Engineer: The site on this plasmid maintenance system killer protein mixes lysines and arginines with acidic, polar and aromatic side chains. How does a small binder satisfy them all?

Target: MIRSFKTKALKVWWEGTQEEPPKDKAMKLPQKAVKKLKAILKSLNTVRSFEELKDTFSANSYSFQKYKERGSDWWEIRVSGNYRLLFHFNSATADVTGIEYTDETH

Starting binder: LERLRRIVFRLLIAEVRRAARRARERRGEEGGEDDDDFDDEVVEAMERAVDALRRVDRLLAAA

Folding the sequences together gives this model.
């Protein structure tokens, strides 16, 4: 379940209606990726275990993998092109925290 | 009731995976950009799966 965001524009958008794309030009989110991003976040808010997280994002297009640069239990999911969604997942509580939209991954 | 949720989850994820397979078949077997695996059918299947799980979770919480 989602508990916090690092990217404020994404937090504002998620807490709103999601009928419009996030308004932050710095996110550079293509229109076709807005639906994907919404679906990814809805799934992160629904999963109850690491097994469910892994199964939900098992398709190769997500490129679901550890993001080692932030330490243990940080993960990345590919949204579009070079952009990734980074987050921490607590396997004991299923809490998703620190969600960040970024292109700074390798 | 948690057993029921796990069964429902597995069925819904299988549906999402079938949609992803159909999307790849529409593009052929060539590896395209990874974004092509997220066509509208795949996104809609995932949203339906999540909405169904949320309904199940509400029912379990009321029980």
């Amino acid at each position: 379940m989602i508990r916090s965001f690092k990217t404020k524009a994404l937090k504002v958008w998620w807490e709103g209606t999601q009928e419009e794309p996030p308004k932050d030009k710095a996110m550079k989110l293509p229109q076709k990726a807005v639906k994907k991003l919404k679906a990814i976040l809805k799934s992160l808010n629904t999963v109850r275990s690491f097994e469910e997280l892994k199964d939900t994002f098992s398709a190769n297009s997500y490129s679901f993998q550890k993001y080692k640069e932030r330490g243990s239990d940080w993960w990345e999911i590919r949204v579009s092109g070079n952009y990734r969604l980074l987050f921490h997942f607590n396997s004991a509580t299923a809490d998703v925290t620190g969600i960040e939209y970024t292109d700074e991954t390798h | 009731l948690e057993r029921l949720r796990r069964i429902v989850f597995r069925l819904l994820i299988a549906e999402v995976r079938r949609a992803a397979r159909r999307a790849r078949e529409r593009r052929g077997e060539e590896g395209g950009e990874d974004d092509d695996d997220f066509d509208d059918e795949v996104v809609e299947a995932m949203e339906r799966a999540v909405d169904a799980l949320r309904r199940v979770d509400r029912l379990l919480a009321a029980a």

Analyst: It offers two helices and an acidic connecting loop, 63 residues in all. Every structure and outcome here is computed rather than measured.

Engineer: Binder V43, in helix 2, rests against target K35 and K36. Estimate whether V43I improves, impairs or maintains binding.

Analyst: Likely improves, making this the current lead. Isoleucine touches the same lysines, and binder D37 gains a backbone hydrogen bond to target K36. The extra carbon may fit their hydrocarbon stems better.

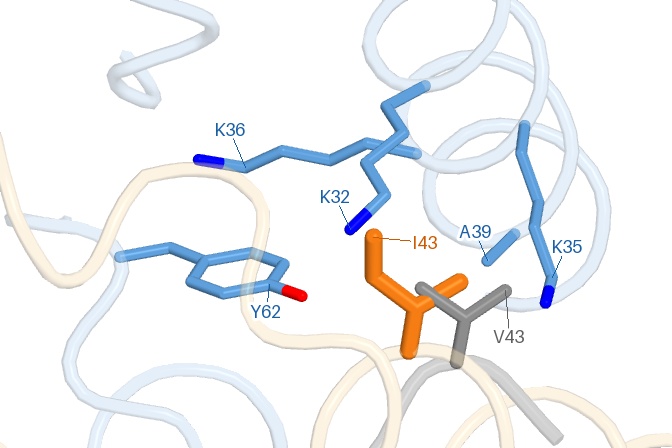
V43I near target K35 and K36, with the old side chain gray, the new one orange and target residues blue. Each close-up shows one of several predicted models, with close polar atoms joined by dashes; some don't hold up in repeat predictions, and the text doesn't count them.

Engineer: In helix 1, binder R5 bonds to the target's T46 backbone and E52. Loop residue D37 pairs with target K36 and R78, while V42 touches target Y62, and M46 target T56 and N60. Is R5D+D37Y+V42Y+M46L an upgrade?

Analyst: No, a large predicted downgrade, with no reliable placement. Removing salt bridges in two regions may be too costly.

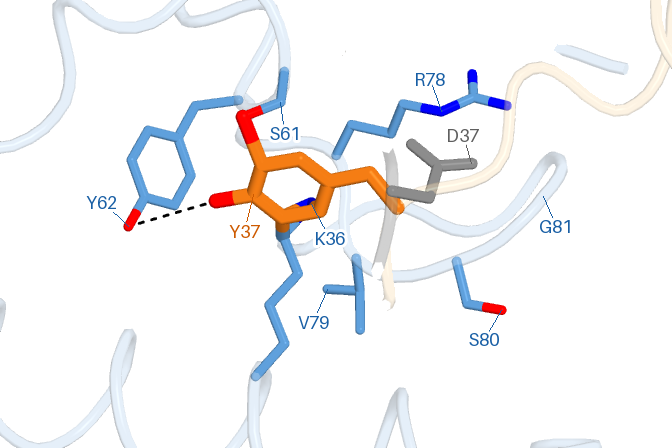
D37Y near target K36, R78 and S80.

Engineer: In helix 1, F9 lies against target E52 and D55, and I13 against target T56. The loop's E33 has no steady partner, unlike D37. Judge F9L+I13W+E33R+D37F: does binding drop?

Analyst: Yes, predicted binding drops sharply, and the binder finds no convincing position. Making the loop less acidic beside a basic patch could contribute.

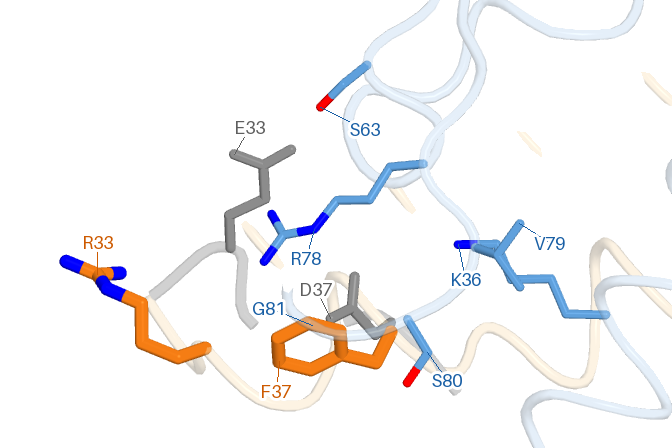
D37F and E33R near target K36 and R78.

Engineer: What about E2Y+R5H+F9Q+I43W? Binder E2 has no steady contact, R5 and F9 share target E52, and I43 meets the two lysines.

Analyst: It likely impairs binding severely. Tryptophan also reaches target A39 and Y62, but the binder shifts and its loop loses contacts with target K32, A33 and K36. The new contacts apparently cannot replace the original fit.

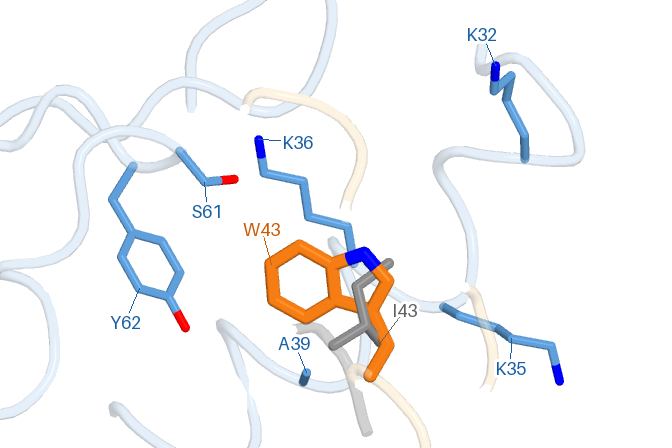
I43W near target K35, K36, A39 and Y62.

Engineer: Is R5K+I13L+I43F+D51P an upgrade? Besides those familiar positions, it changes helix 2's D51, which pairs with target K42.

Analyst: No, a steep predicted downgrade, without a trustworthy arrangement. Proline removes the charge and may disrupt the helix, though its effect isn't isolated.

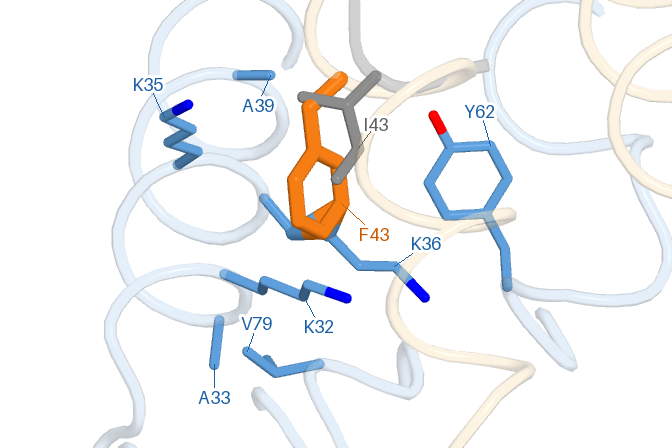
I43F near target K35, K36 and A39.

Engineer: Binder V16, in helix 1, touches target A59 and N60, and loop residue F38 touches target K32, A33, K36 and S80. Does binding drop with R5Y+V16P+F38E+M46Q?

Analyst: Yes, it is predicted to drop. Glutamine hydrogen-bonds to target S43, but proline has no steady contact, glutamate only grazes target S61, and tyrosine keeps only target R48. Those losses probably outweigh the gain.

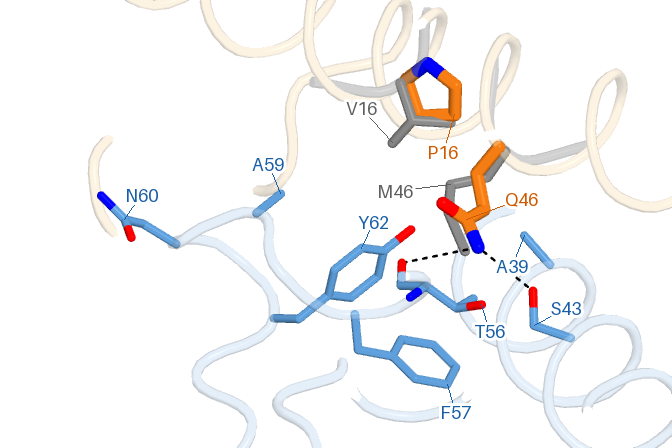
M46Q and V16P near target S43, N60 and Y62.

Engineer: Binder A20, in helix 1, touches target N60, and E47, in helix 2, touches target A39. Estimate the effect of R5L+A20T+D37E+E47D.

Analyst: It likely impairs binding greatly, and no dependable complex emerges. Both acids keep their charge but alter their reach, and leucine cannot form R5's side-chain bonds. Any of these could matter.

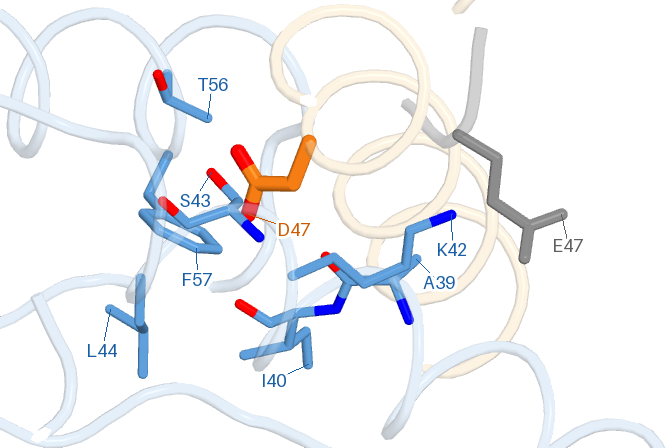
E47D laid onto the earlier design's pose, near target A39 and K42.

Engineer: Binder M46, in helix 2, sits against target T56 and N60. Is M46H alone an upgrade?

Analyst: No, more of a predicted sidegrade, so it isn't kept. Histidine contacts target A39, F57 and Y62 and hydrogen-bonds to target S43 and Y62. A polar ring seems to suit those hydroxyls, but binder D37 loses its salt bridge to target K36, perhaps offsetting the benefit.

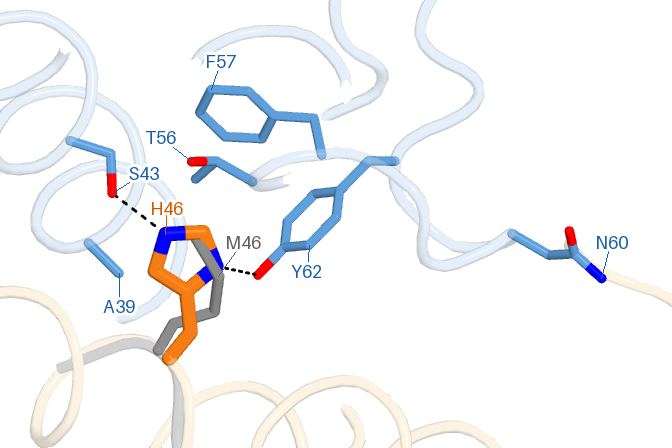
M46H near target S43, F57 and Y62.

Engineer: Judge E2K+F9L+I43F+E47S. Binder F9 covers target E52 and D55, I43 the lysines, and E47 target A39, while E2 is free.

Analyst: Predicted binding falls steeply. Leucine keeps only target E52, phenylalanine adds target A39, and the loop loses salt bridges to target K36 and R78. A bulky ring at 43 may unsettle the nearby loop.

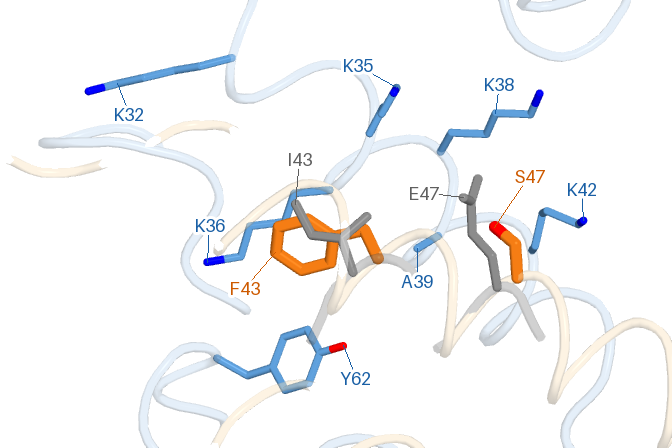
I43F and E47S near target K35, K36, A39 and K42.

Engineer: The binder's loop residue D34 pairs with target R78, and helix 2's D57 with target R48. How does F9L+E33R+D34R+D57T fare?

Analyst: It likely impairs binding heavily, with no credible docking. Both acidic partners disappear, and the new arginines may repel the target's basic patch.

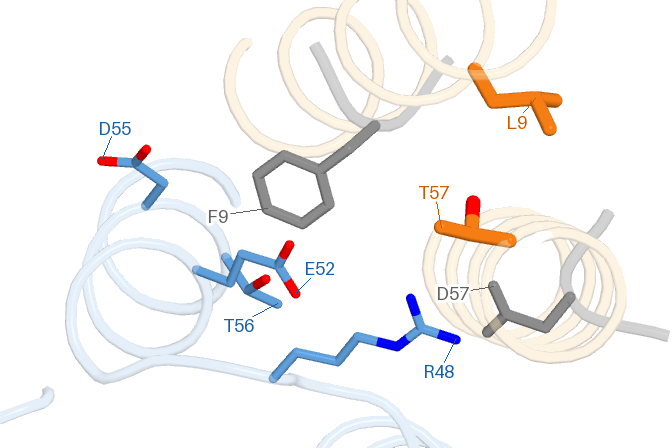
F9L and D57T laid onto the earlier design's pose, near target R48, E52 and D55.

Engineer: Binder A49, in helix 2, makes no steady target contact. Is A49M an upgrade?

Analyst: No, a large predicted downgrade that leaves the placement uncertain. The contacts don't explain it. Methionine might crowd the packing between the binder's own helices.

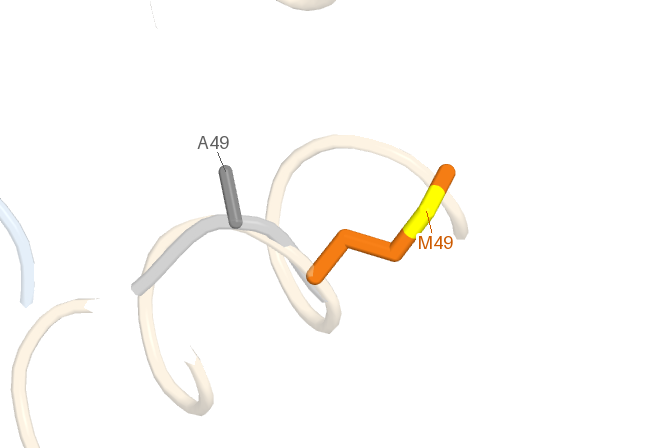
A49M laid onto the earlier design's pose, with no target residue close enough to draw.

Engineer: Binder R5 bonds to the target's T46 backbone and E52, and lies against target R48 despite their like charges. Does binding drop with R5Y alone?

Analyst: Yes, the prediction is plainly worse. Tyrosine keeps only the R48 contact, and binder D57 loses its salt bridge to that residue. Arginine's bonds appear to be worth the nearby repulsion.

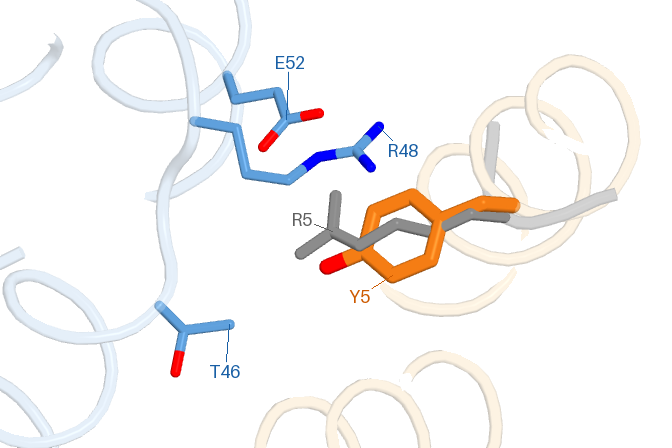
R5Y near target T46, R48 and E52.

Engineer: In helix 2, V50 touches target K42 and S43, and L53 touches target T46. Estimate R5Y+F38L+V50I+L53I, which also replaces the loop's phenylalanine.

Analyst: It likely impairs binding drastically, with no settled position. It fares worse than R5Y alone, suggesting that shape matters at one or more of these hydrophobic positions.

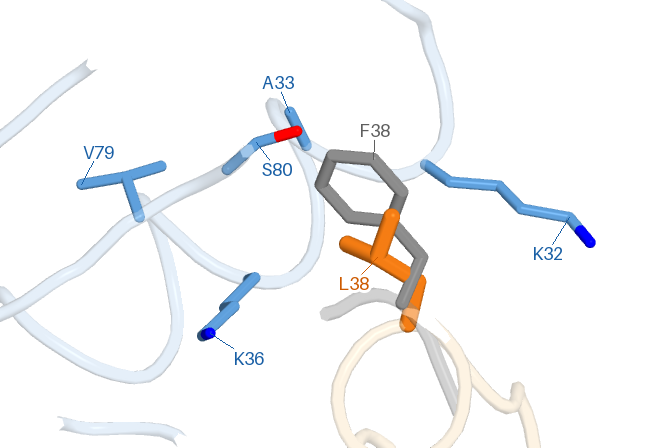
F38L near target K32, A33, K36 and S80.

Engineer: Binder V42, in helix 2, leans on target Y62. Is V42L an upgrade?

Analyst: No, a predicted sidegrade, and the current lead stays. Leucine only brushes target A59, S61 and Y62. Binder E47 gains a salt bridge to target K42 while F38 loses target K36, plausibly an even trade.

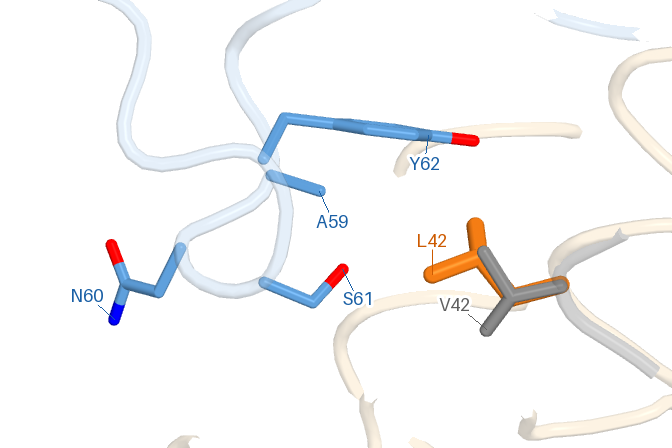
V42L near target A59, S61 and Y62.

Engineer: Binder R17, in helix 1, touches target A59. Does binding drop with R17W?

Analyst: Yes, in the model it drops. Tryptophan hydrogen-bonds to target S58, but binder I13 loses target T56, and the loop loosens from target K36. The rigid ring may nudge the binder out of place.

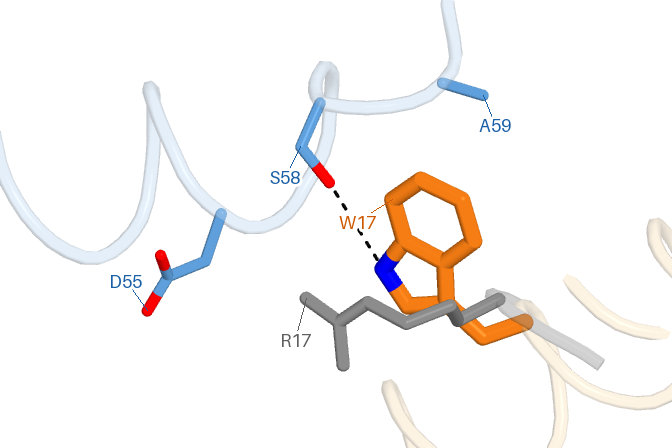
R17W near target D55, S58 and A59.

Engineer: Binder D40, in helix 2, pairs with target K32. E2 and V8 in helix 1 and D36 in the loop have no steady partners. Estimate E2D+V8A+D36G+D40E.

Analyst: It likely improves binding, and all four changes join the current lead. E40 only grazes target K32, and G36 target S61, while binder E47 trades target A39 for a salt bridge to target K42. Glycine may help the loop settle, but the contacts offer no clear explanation.

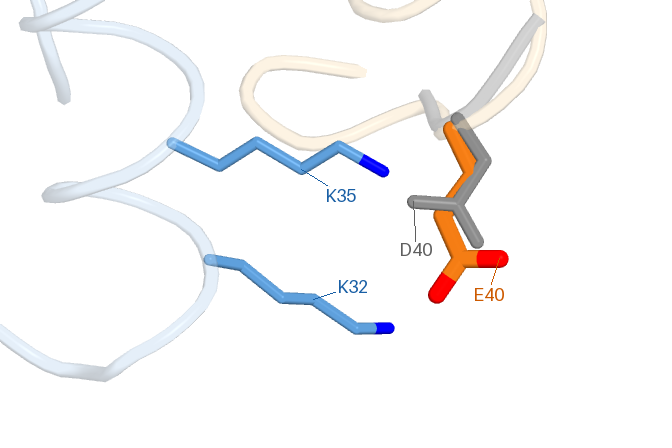
D40E near target K32 and K35.

Engineer: Is R5E+R24Y+V50L+D57E an upgrade? Helix 1's R24 just reaches target N60, V50 meets target K42 and S43, and R5 and D57 both contact target R48.

Analyst: No, a severe predicted downgrade, with no reliable binding arrangement. Glutamate at 5 would face target E52, possibly turning attraction into repulsion.

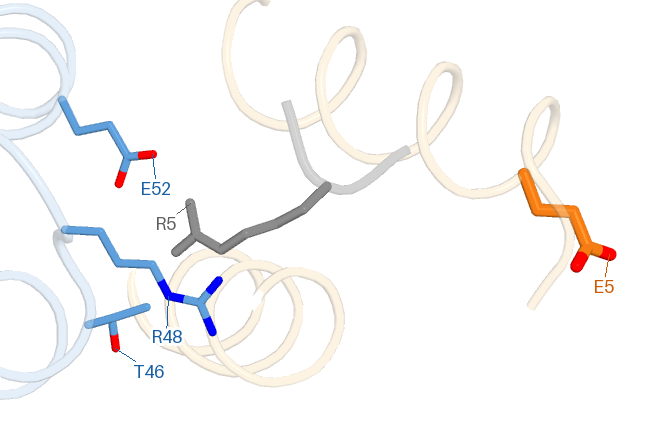
R5E laid onto the earlier design's pose, near target T46, R48 and E52.

Engineer: Binder D37 pairs with target K36 and R78, and M46 now touches target A39, T56, F57 and Y62. In helix 2, D51 pairs with target K42, and R54 sits near that same positive charge. Does binding drop with D37V+M46H+D51N+R54E?

Analyst: No, predicted binding climbs, and this becomes the current lead. E54 forms a salt bridge with target K42, and N51 hydrogen-bonds to it. H46 bonds to target S43 and Y62. V37 keeps the backbone bond to target K36 and rests on target R78 and S80, so an acid there is dispensable in this setting. Relieving the repulsion at K42 is a plausible reason, though no change can take sole credit.

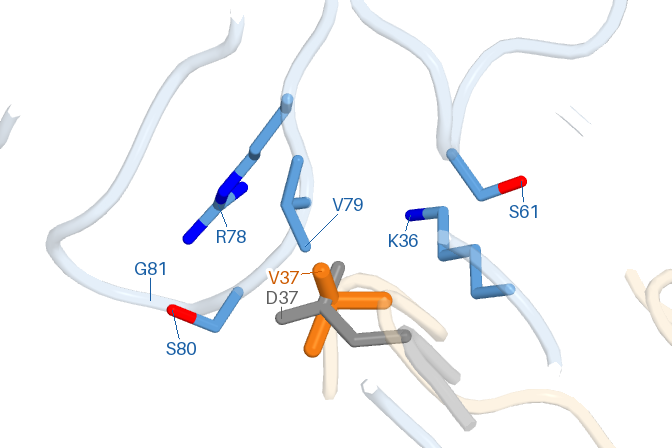
D37V near target K36, R78 and S80.

Engineer: Binder F38 now touches target P30, K32, A33 and S80, while R5, F9 and I43 keep their partners. Estimate R5Q+F9H+F38M+I43M.

Analyst: It likely impairs binding substantially. Q5 hardly reaches target T46 and R48, H9 trades target D55 for a hydrogen bond to target T56, and M38 moves to target K36, S61 and Y62. M43 retains the lysines, but V37 loses its backbone bond. Helix 1 and the loop both seem less well anchored.

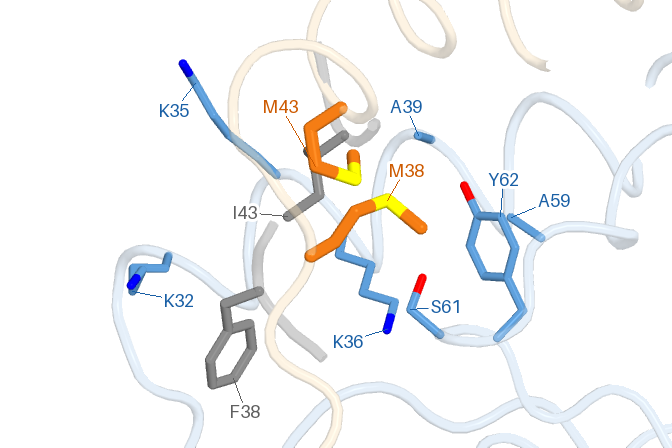
F38M and I43M near target K32, K35, K36 and Y62.

Engineer: Which design is best overall?

Analyst: The one carrying V43I, E2D+V8A+D36G+D40E and D37V+M46H+D51N+R54E. It is predicted to bind far better than the start, with a confidently modelled interface.

Final binder: LDRLRRIAFRLLIAEVRRAARRARERRGEEGGEDDGVFDEEVIEAHERAVNALERVDRLLAAA

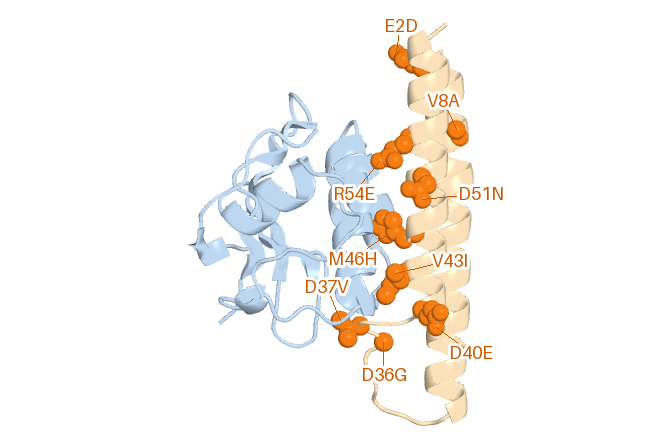
The final complex, with the target pale blue, the binder pale orange and side chains that differ from the start as orange spheres.

Engineer: What does this target want from a binder?

Analyst: On binder helix 1, the predictions favor arginine at 5 for target T46 and E52, arginine at 17 for target D55 and S58, and hydrophobic F9 and I13 between them. In the loop, they favor F38 against target P30, K32 and A33, with a backbone bond from position 37 to target K36.

On helix 2, they favor isoleucine at 43 against the lysine stems, with V50 and L53 packing farther along. Position 46 accepts methionine or hydrogen-bonding histidine. Acids meet the target's positive charges: binder D35, in the loop, pairs with target R78, E44 with target K35, E54 with target K42, and D57 with target R48.

The clearest things to avoid are tyrosine at 5, tryptophan at 17 and methionine at 49, each predicted to weaken binding on its own. Helix prolines, aromatics at 43, added positive charge in the loop and replacements for F9 or F38 also look unfavorable, though only in combination with other changes.